The target is a putative kinase from Kribbella, possibly a single domain of it, and the binder is a helical minibinder of 74 residues.

Target sequence: MTRQPTLFLTVGLPCTGKTTAARRIEIEHQALRLTKDEWVKALYGHENPPAAQRVIEGRLIQIGLRSLELGNNVVIDYGLWSRDERSALRQAAADIGAKVEMRYFELAATEQRKRLDQRQAEAPHTTWPMSDEELAEWAASIDIPTPGELDGTEPIDDPPAGFATWAEWRNHHWPPTAS

Starting design: DKNSKERREFVIAAQDLMDAAEEAAEYGIDFKEGKDLLEFLVAYANGRSPKDYEEFSELVEDLKKEIKEAKKKK

This is the structural model for those sequences.
């Protein structure tokens, strides 16, 4: 019998180990790995993400959802800071009959301080000290998944006002075309 | 059965393209054809048959050769 495919979602801030985990999922579960930052780097070098980043994300999602439909595991390694983004993908997987495994990657404030202090000590001329307030602003930028979201027992939210379906919201948020 | 073979070929092509993007990113290689190849694959994922889909495999192979040659120069 063909196994039910799994959509893996890695959730977290930059530098939390989420891409390392996504690479492990790719190998261990033979999953198609969709790491958006690789595409940004490949197309635009090491600069800040371009204005068209959401289009790249949307294109990769369409490829990933098709792979799920064909029975293959997929990992989306985007960060997925908003609960709406995660709900849209949970609904897309449910519509396909795929499982969702969400993995949240975080650093405690003390661990963040340790890593920043180590970077400053190792490269004092090329790094900037970061205040505890700045670290807190990063952490506040993410909708922290609830335990029920992480284990899949919490019902998927309804789409935001103005959208009849999560597919409609997804195409608005992650348009697959540039213009 | 025949449709299953064509659909599995999509997943292999997608994996090959993602691997090429990863290598390009890791080695700082210019991935100029990447936008066109990604759009080509998206059209296939949406159930549309692009007129020139037969070229996709050749373009991905050409890209892999380009990356391999760039890696030798590093």
């Amino acid at each position: 019998m063909t196994r039910q495919p799994t959509l893996f979602l890695t959730v977290g801030l930059p530098c939390t180990g989420k891409t390392t985990a996504a690479r492990r999922i790719e190998i261990e579960h033979q999953a198609l790995r969709l790491t958006k930052d690789e595409w940004v780097k490949a197309l635009y070098g090491h600069e800040n993400p371009p204005a068209a980043q959401r289009v790249i994300e949307g294109r990769l999602i369409q490829i990933g959802l098709r792979s799920l439909e064909l029975g293959n595991n997929v990992v989306i390694d985007y960060g997925l800071w908003s609960r709406d983004e995660r709900s849209a993908l949970r609904q897309a997987a449910a519509d396909i009959g795929a499982k969702v495994e969400m993995r949240y990657f975080e650093l405690a404030a003390t661990e963040q301080r340790k890593r920043l202090d180590q970077r400053q000590a190792e490269a004092p001329h090329t790094t900037w000290p970061m205040s505890d307030e700045e670290l807190a602003e990063w952490a506040a930028s993410i909708d922290i998944p609830t335990p029920g979201e992480l284990d899949g027992t919490e019902p998927i939210d309804d789409p935001p006002a103005g959208f009849a379906t999560w597919a409609e919201w997804r195409n608005h948020h992650w348009p697959p075309t540039a213009s | 059965d025949k449709n299953s073979k064509e659909r599995r070929e999509f997943v292999i092509a997608a994996q090959d393209l993602m691997d090429a993007a990863e290598e390009a990113a890791e080695y700082g290689i210019d991935f100029k054809e990447g936008k066109d190849l990604l759009e080509f694959l998206v059209a296939y994922a949406n159930g549309r048959s692009p007129k020139d889909y037969e070229e996709f495999s050749e373009l991905v192979e050409d890209l892999k050769k380009e990356i391999k040659e760039a890696k030798k120069k590093k």

All structures and binding effects described here come from computation, and none has been measured.

The binder docks through its first two helices and the loop between them. On helix 1, F10 lies against the target's I63, R66 and L70, while L17, M18 and A21 gather around the target's W39. Binder E22 forms salt bridges with the target's R23 and R33. From the loop, F31 also meets W39, and helix 2 runs along the target helix bearing R59, Q62 and I63. Each round makes substitutions in the reference, the best design up to that point.

## Round 1: Q15

With Q15→R installed, the binder is predicted to be superior. On helix 1, Q15 rests against the target's L32, whereas the arginine only grazes L32 and Q30. These sparse contacts do not explain the gain. R15 is carried forward in the new reference.

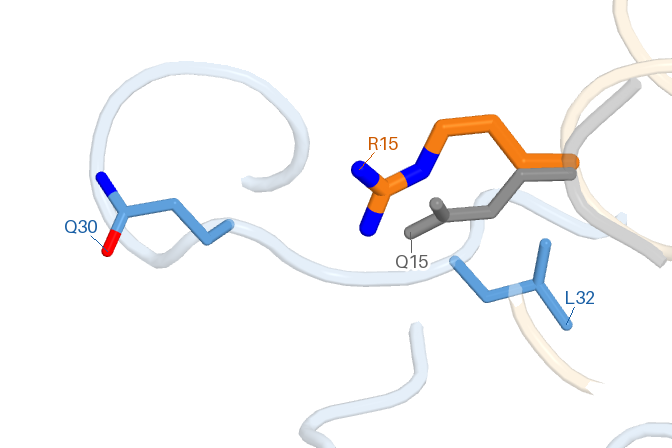
Q15→R beside target Q30 and L32, with the old side chain gray, the new one orange and target residues blue, as in all close-ups. Throughout, dashed lines are the polar contacts of just the one model drawn; the text follows the consensus of the predictions, so the two can differ.

## Round 2: L17, E26, V42

What L17→N + E26→D + V42→K does to predicted binding is weaken it greatly. No reliable pose emerges, so only the old contacts offer clues. Binder L17 covers the target's W39, binder E26 skims its T126, and V42 sits against its R59, Q62 and I63. Asparagine would remove hydrophobic cover, and lysine would put a positive charge near R59, but their effects cannot be separated. The reference stays.

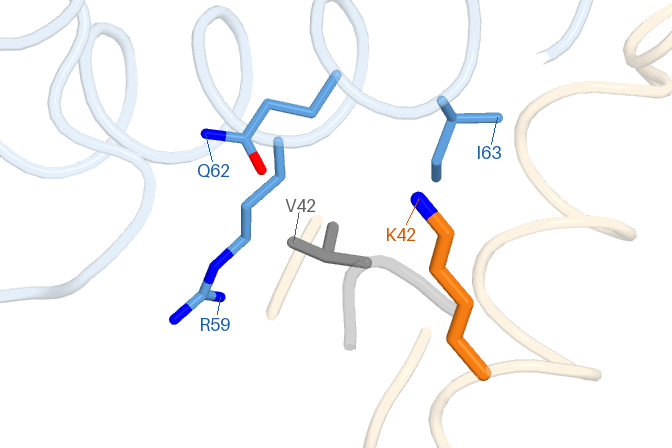
V42→K with target R59, Q62 and I63, the variant overlaid on the earlier pose.

## Round 3: A21, E22, F31

A21→D + E22→N + F31→Y probably impairs binding severely, and the complex cannot be modelled with confidence. In the reference, A21 and F31 both touch the target's W39, and F31 also meets its A42. The substitutions add a charge and a hydroxyl to this nonpolar patch while removing the charge behind E22's salt bridges. Any of these could contribute, and none is kept.

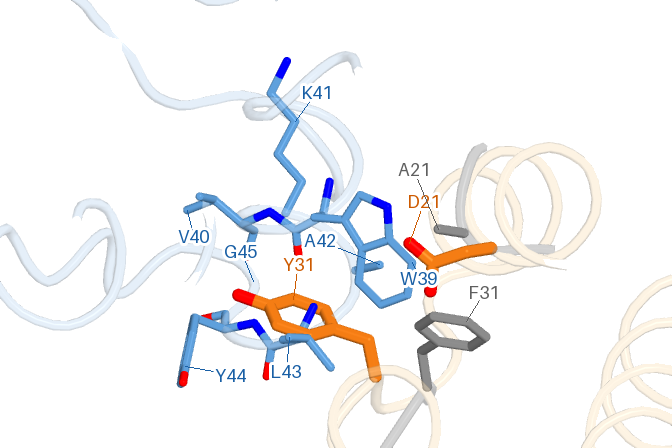
F31→Y and A21→D near target W39 through G45, the variant overlaid on the earlier pose.

## Round 4: L38

Introducing L38→F sharply lowers the predicted affinity. The leucine, on helix 2, touches the target's W39, R59 and I63, and phenylalanine adds L43 and L60. Meanwhile, binder M18 loses the target's L60 and binder A21 loses W39. The larger ring seems to gain its contacts by displacing its neighbors. L38 stays.

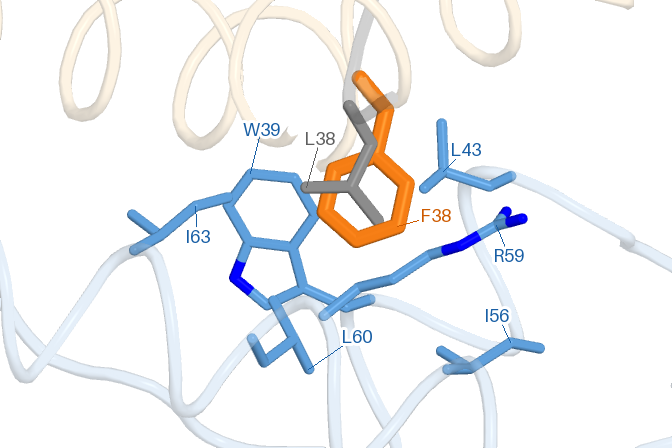
L38→F among target W39, L43, I56, R59, L60 and I63.

## Round 5: D19, E22, A45

The computed effect of D19→E + E22→K + A45→L is strongly detrimental, with no dependable pose. Binder D19 lies near the target's E26, a like-charge pairing that glutamate would preserve. Lysine at 22 would face the target's R23 and R33, turning attraction into repulsion, and leucine adds bulk where A45 meets the target's R66. The charge reversal is a plausible cause but is not tested alone. The set is dropped.

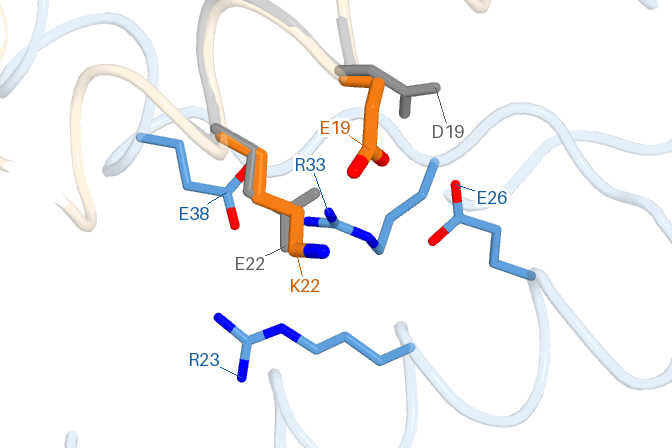
E22→K and D19→E with target R23, E26, R33 and E38.

## Round 6: A14

A14→T leaves predicted affinity below that of the reference. Threonine keeps the alanine's contact with the target's L32 and reaches W39, but binder M18, a helical turn away, loses the target's L34 and L60. A branched, partly polar side chain may fit this hydrophobic spot poorly. New contacts from binder E6 and R7 evidently do not compensate, and A14 stays.

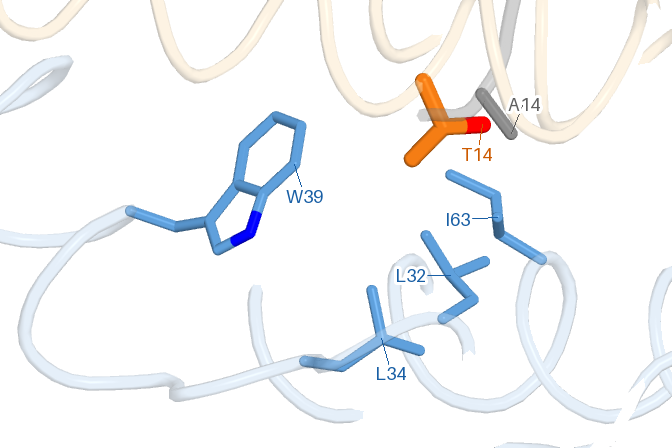
A14→T with target L32, L34, W39 and I63.

## Round 7: R48

With R48→K installed, the binder is expected to bind better. This loop position follows helix 2 and keeps its positive charge. Neither side chain touches the target consistently, so the contacts leave the gain unexplained. K48 joins R15 in the reference.

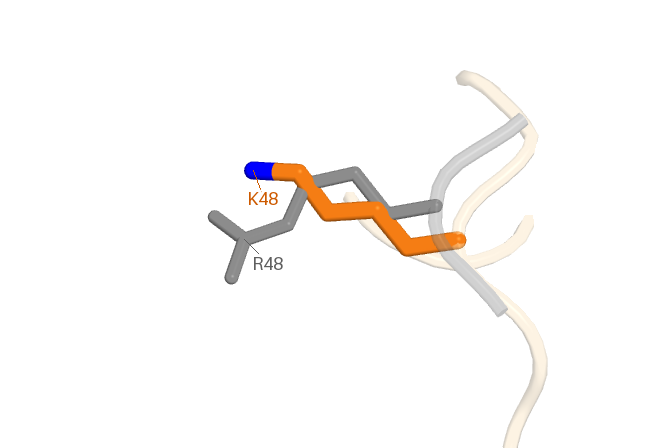
R48→K, with no target residue near enough to draw.

## Round 8: L17, E22, F31

L17→V + E22→D + F31→V greatly weakens modelled binding and yields no trustworthy pose. Each side chain keeps its general character but gets shorter. The valines may fall short of the target's W39, and aspartate may not reach its R23 and R33. The reference's backbone hydrogen bond between F31 and the target's A42 could suffer too. Individual effects are unresolved, and all three are discarded.

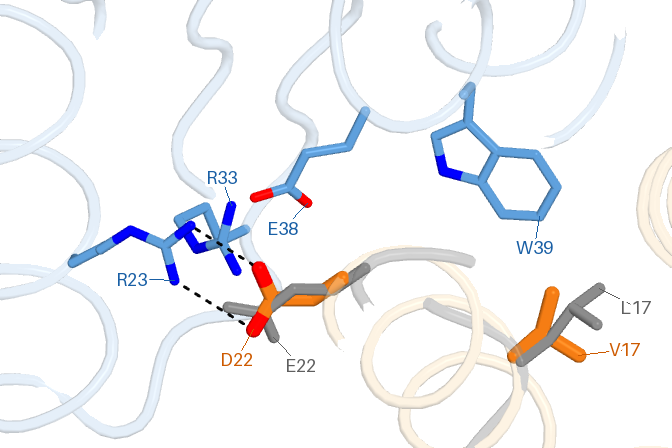
E22→D and L17→V with target R23, R33, E38 and W39.

## Round 9: F10

F10→L probably impairs binding heavily. The phenylalanine spans the target's I63, R66, S67 and L70, and leucine keeps all but L70. Farther along helix 1, A14 loses the target's L32, and M18 loses L34 and L60. This suggests that the ring helps seat the whole helix. F10 stays.

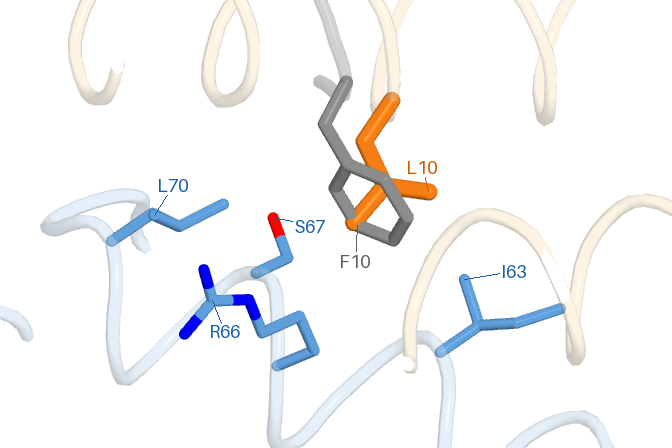
F10→L against target I63, R66, S67 and L70.

## Round 10: A21

Introducing A21→L lowers the expected affinity drastically. Alanine sits directly against the target's W39, and with leucine there is no convincing pose. Since both residues are hydrophobic and suit a helix, lack of room is the likely problem. A21 stays.

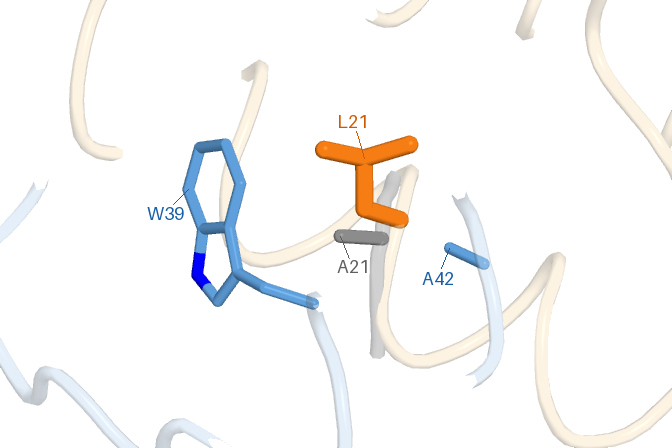
A21→L beside target W39 and A42.

## Round 11: L38

The predicted effect of L38→F, now in the reference carrying K48, is strongly unfavorable. Beyond the leucine's contacts, the ring reaches the target's L43, I56 and L60. Binder M18 again loses L60, and this time F31 loses the target's W39. Crowding fits both this result and round 4, and L38 is retained.

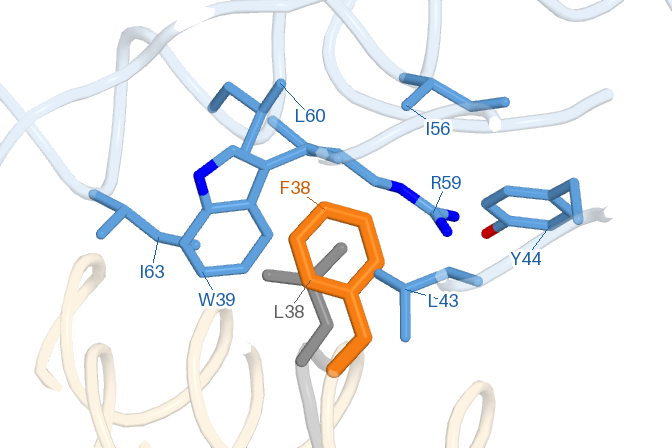
L38→F among target W39, L43, Y44, I56, R59, L60 and I63.

## Round 12: V11, M18, E39

With V11→I + M18→F + E39→K, computed affinity is diminished relative to the reference. I11 adds the target's S67 to the valine's contact with N72. F18 keeps the methionine's partners and adds the target's L32 and I63. On helix 2, K39 still touches the target's R59, but a like-charge pair replaces the salt bridge. That may outweigh the added packing, although the larger side chains could also be at fault. The reference stays.

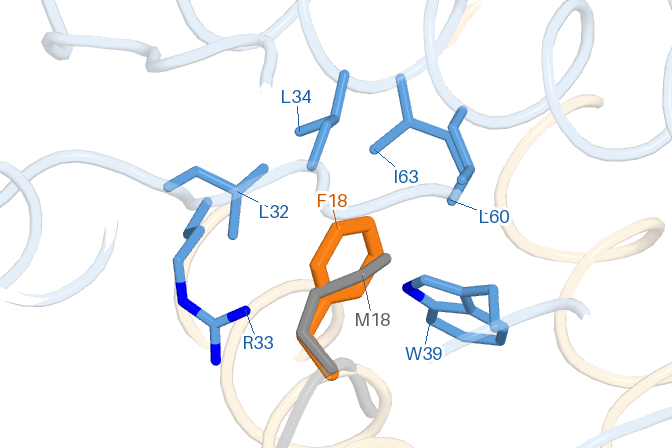
M18→F with target L32, R33, L34, W39, L60 and I63.

## Round 13: N3, S57, K68

With N3→I + S57→N + K68→E installed, the binder is predicted to be stronger. Position 3 lies on helix 1 and the others on helix 3, and none has lasting target contact before or after. Binder R7, however, now lies against the target's N72 and hydrogen bonds to it. This indirect change may help, but no single substitution can take the credit. All three enter the reference.

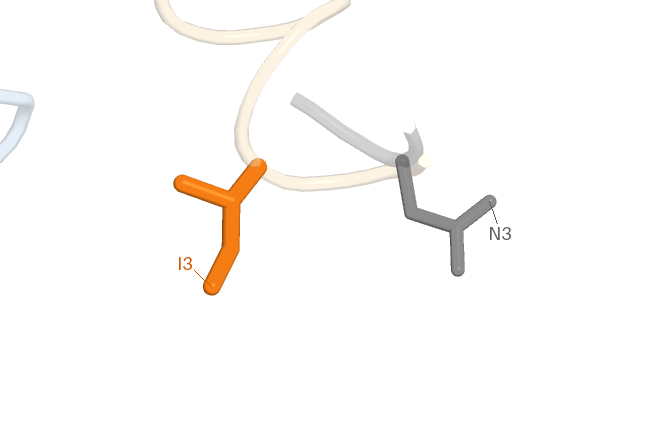
N3→I, the old binder overlaid on the new pose, with no target residue near enough to draw.

## Round 14: F10, D16, L38

What F10→L + D16→A + L38→F does to modelled binding is weaken it substantially. L10 gives up the target's I63 and L70, F38 spreads onto its L43, I56, L60 and I63, and binder M18 loses L34 and L60. Position 16 has no regular contact as either residue. F10→L and L38→F are each unfavorable alone, so this says little about D16→A. None is kept.

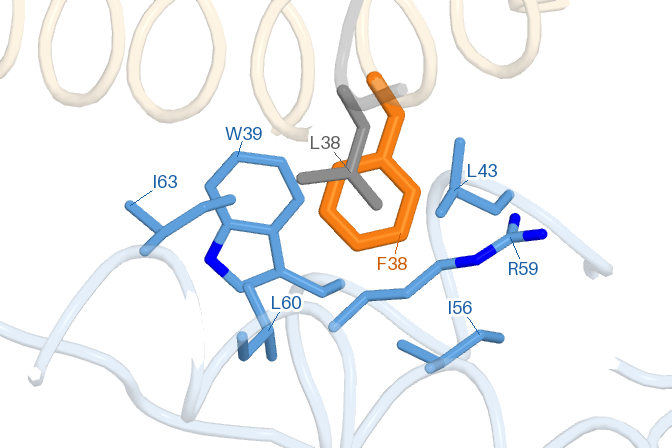
L38→F surrounded by target W39, L43, I56, R59, L60 and I63.

## Round 15: F10, E22, L63

F10→L + E22→M + L63→F probably impairs binding severely. L10 holds no steady contact with the target, and uncharged M22 loses the salt bridges to the target's R23 and R33, only brushing its E38. Binder position 63, on helix 3, stays off the interface. Helix 1 appears to lose its grip at both positions, though their shares are unknown. The reference stays.

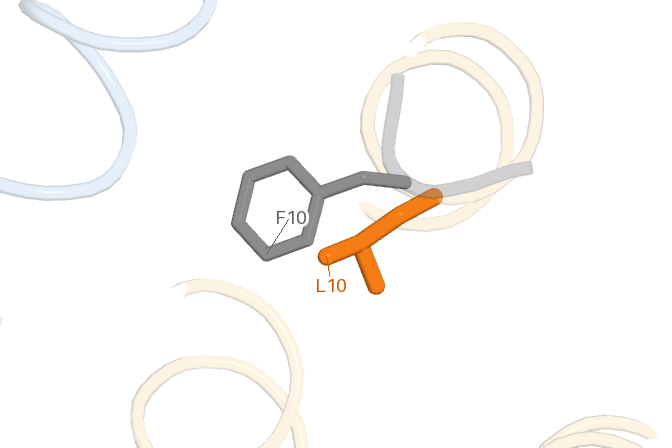
F10→L, the old binder overlaid on the new pose, with no target residue near enough to draw.

## Round 16: F10

Introducing F10→L alone into the current reference greatly lowers its predicted affinity. Where the ring spans the target's I63, R66, S67 and L70, leucine gives no reliable pose. The substitutions from round 13 evidently cannot make up for the missing ring, and F10 stays.

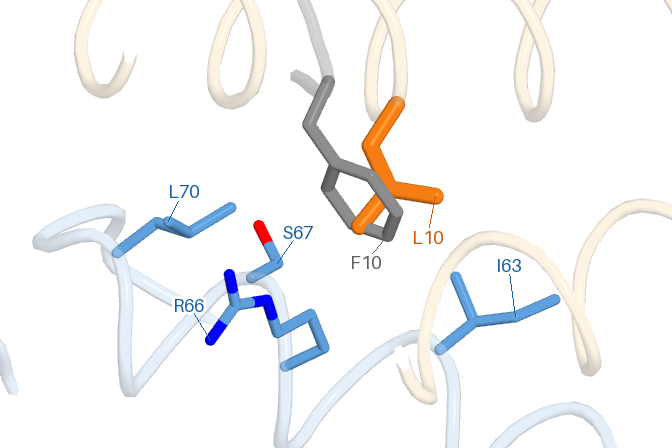
F10→L with target I63, R66, S67 and L70.

## The resulting design

The best design is the reference from round 13, carrying N3→I + Q15→R + R48→K + S57→N + K68→E.

Final sequence: DKISKERREFVIAARDLMDAAEEAAEYGIDFKEGKDLLEFLVAYANGKSPKDYEEFNELVEDLKKEIEEAKKKK

It is predicted to bind far better than the start, with a confidently modelled interface. All its substitutions lie at the edge of that interface or away from it.

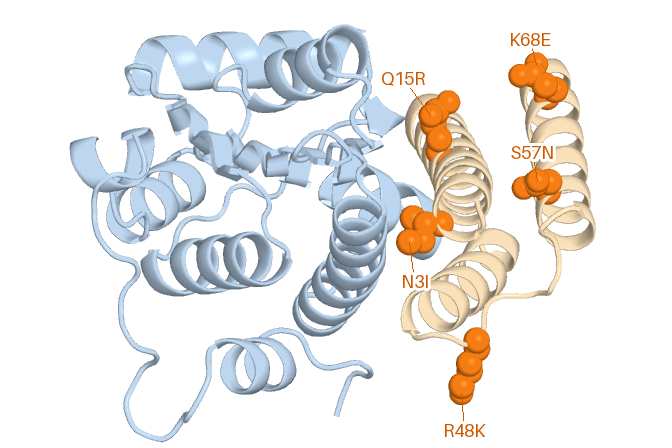
The final complex, with the target pale blue, the binder pale orange and side chains that differ from the start as orange spheres.

## What this target wants

The predictions favor a closely fitted hydrophobic face over the target's W39 and the helix carrying I63 and L70. Single substitutions support an aromatic ring at binder position 10, small alanines at 14 and 21, and leucine over phenylalanine at 38. Binder M18's contact with the target's L60 disappears in several weaker variants and looks worth protecting.

The modelled interface also favors hydrophobic L17, F31 and V42, with glutamates at binder positions 22 and 39 facing the target's R23, R33 and R59. These are changed only in combination, so the evidence for each is less direct. At the rim, binder R7 and N46 hydrogen bond to the target's N72 and Q62.

The predictions argue against adding bulk around the target's W39, making its covering side chains shorter or polar, and removing or reversing the charges that face its arginines. They favor preserving this core and varying the positions around it.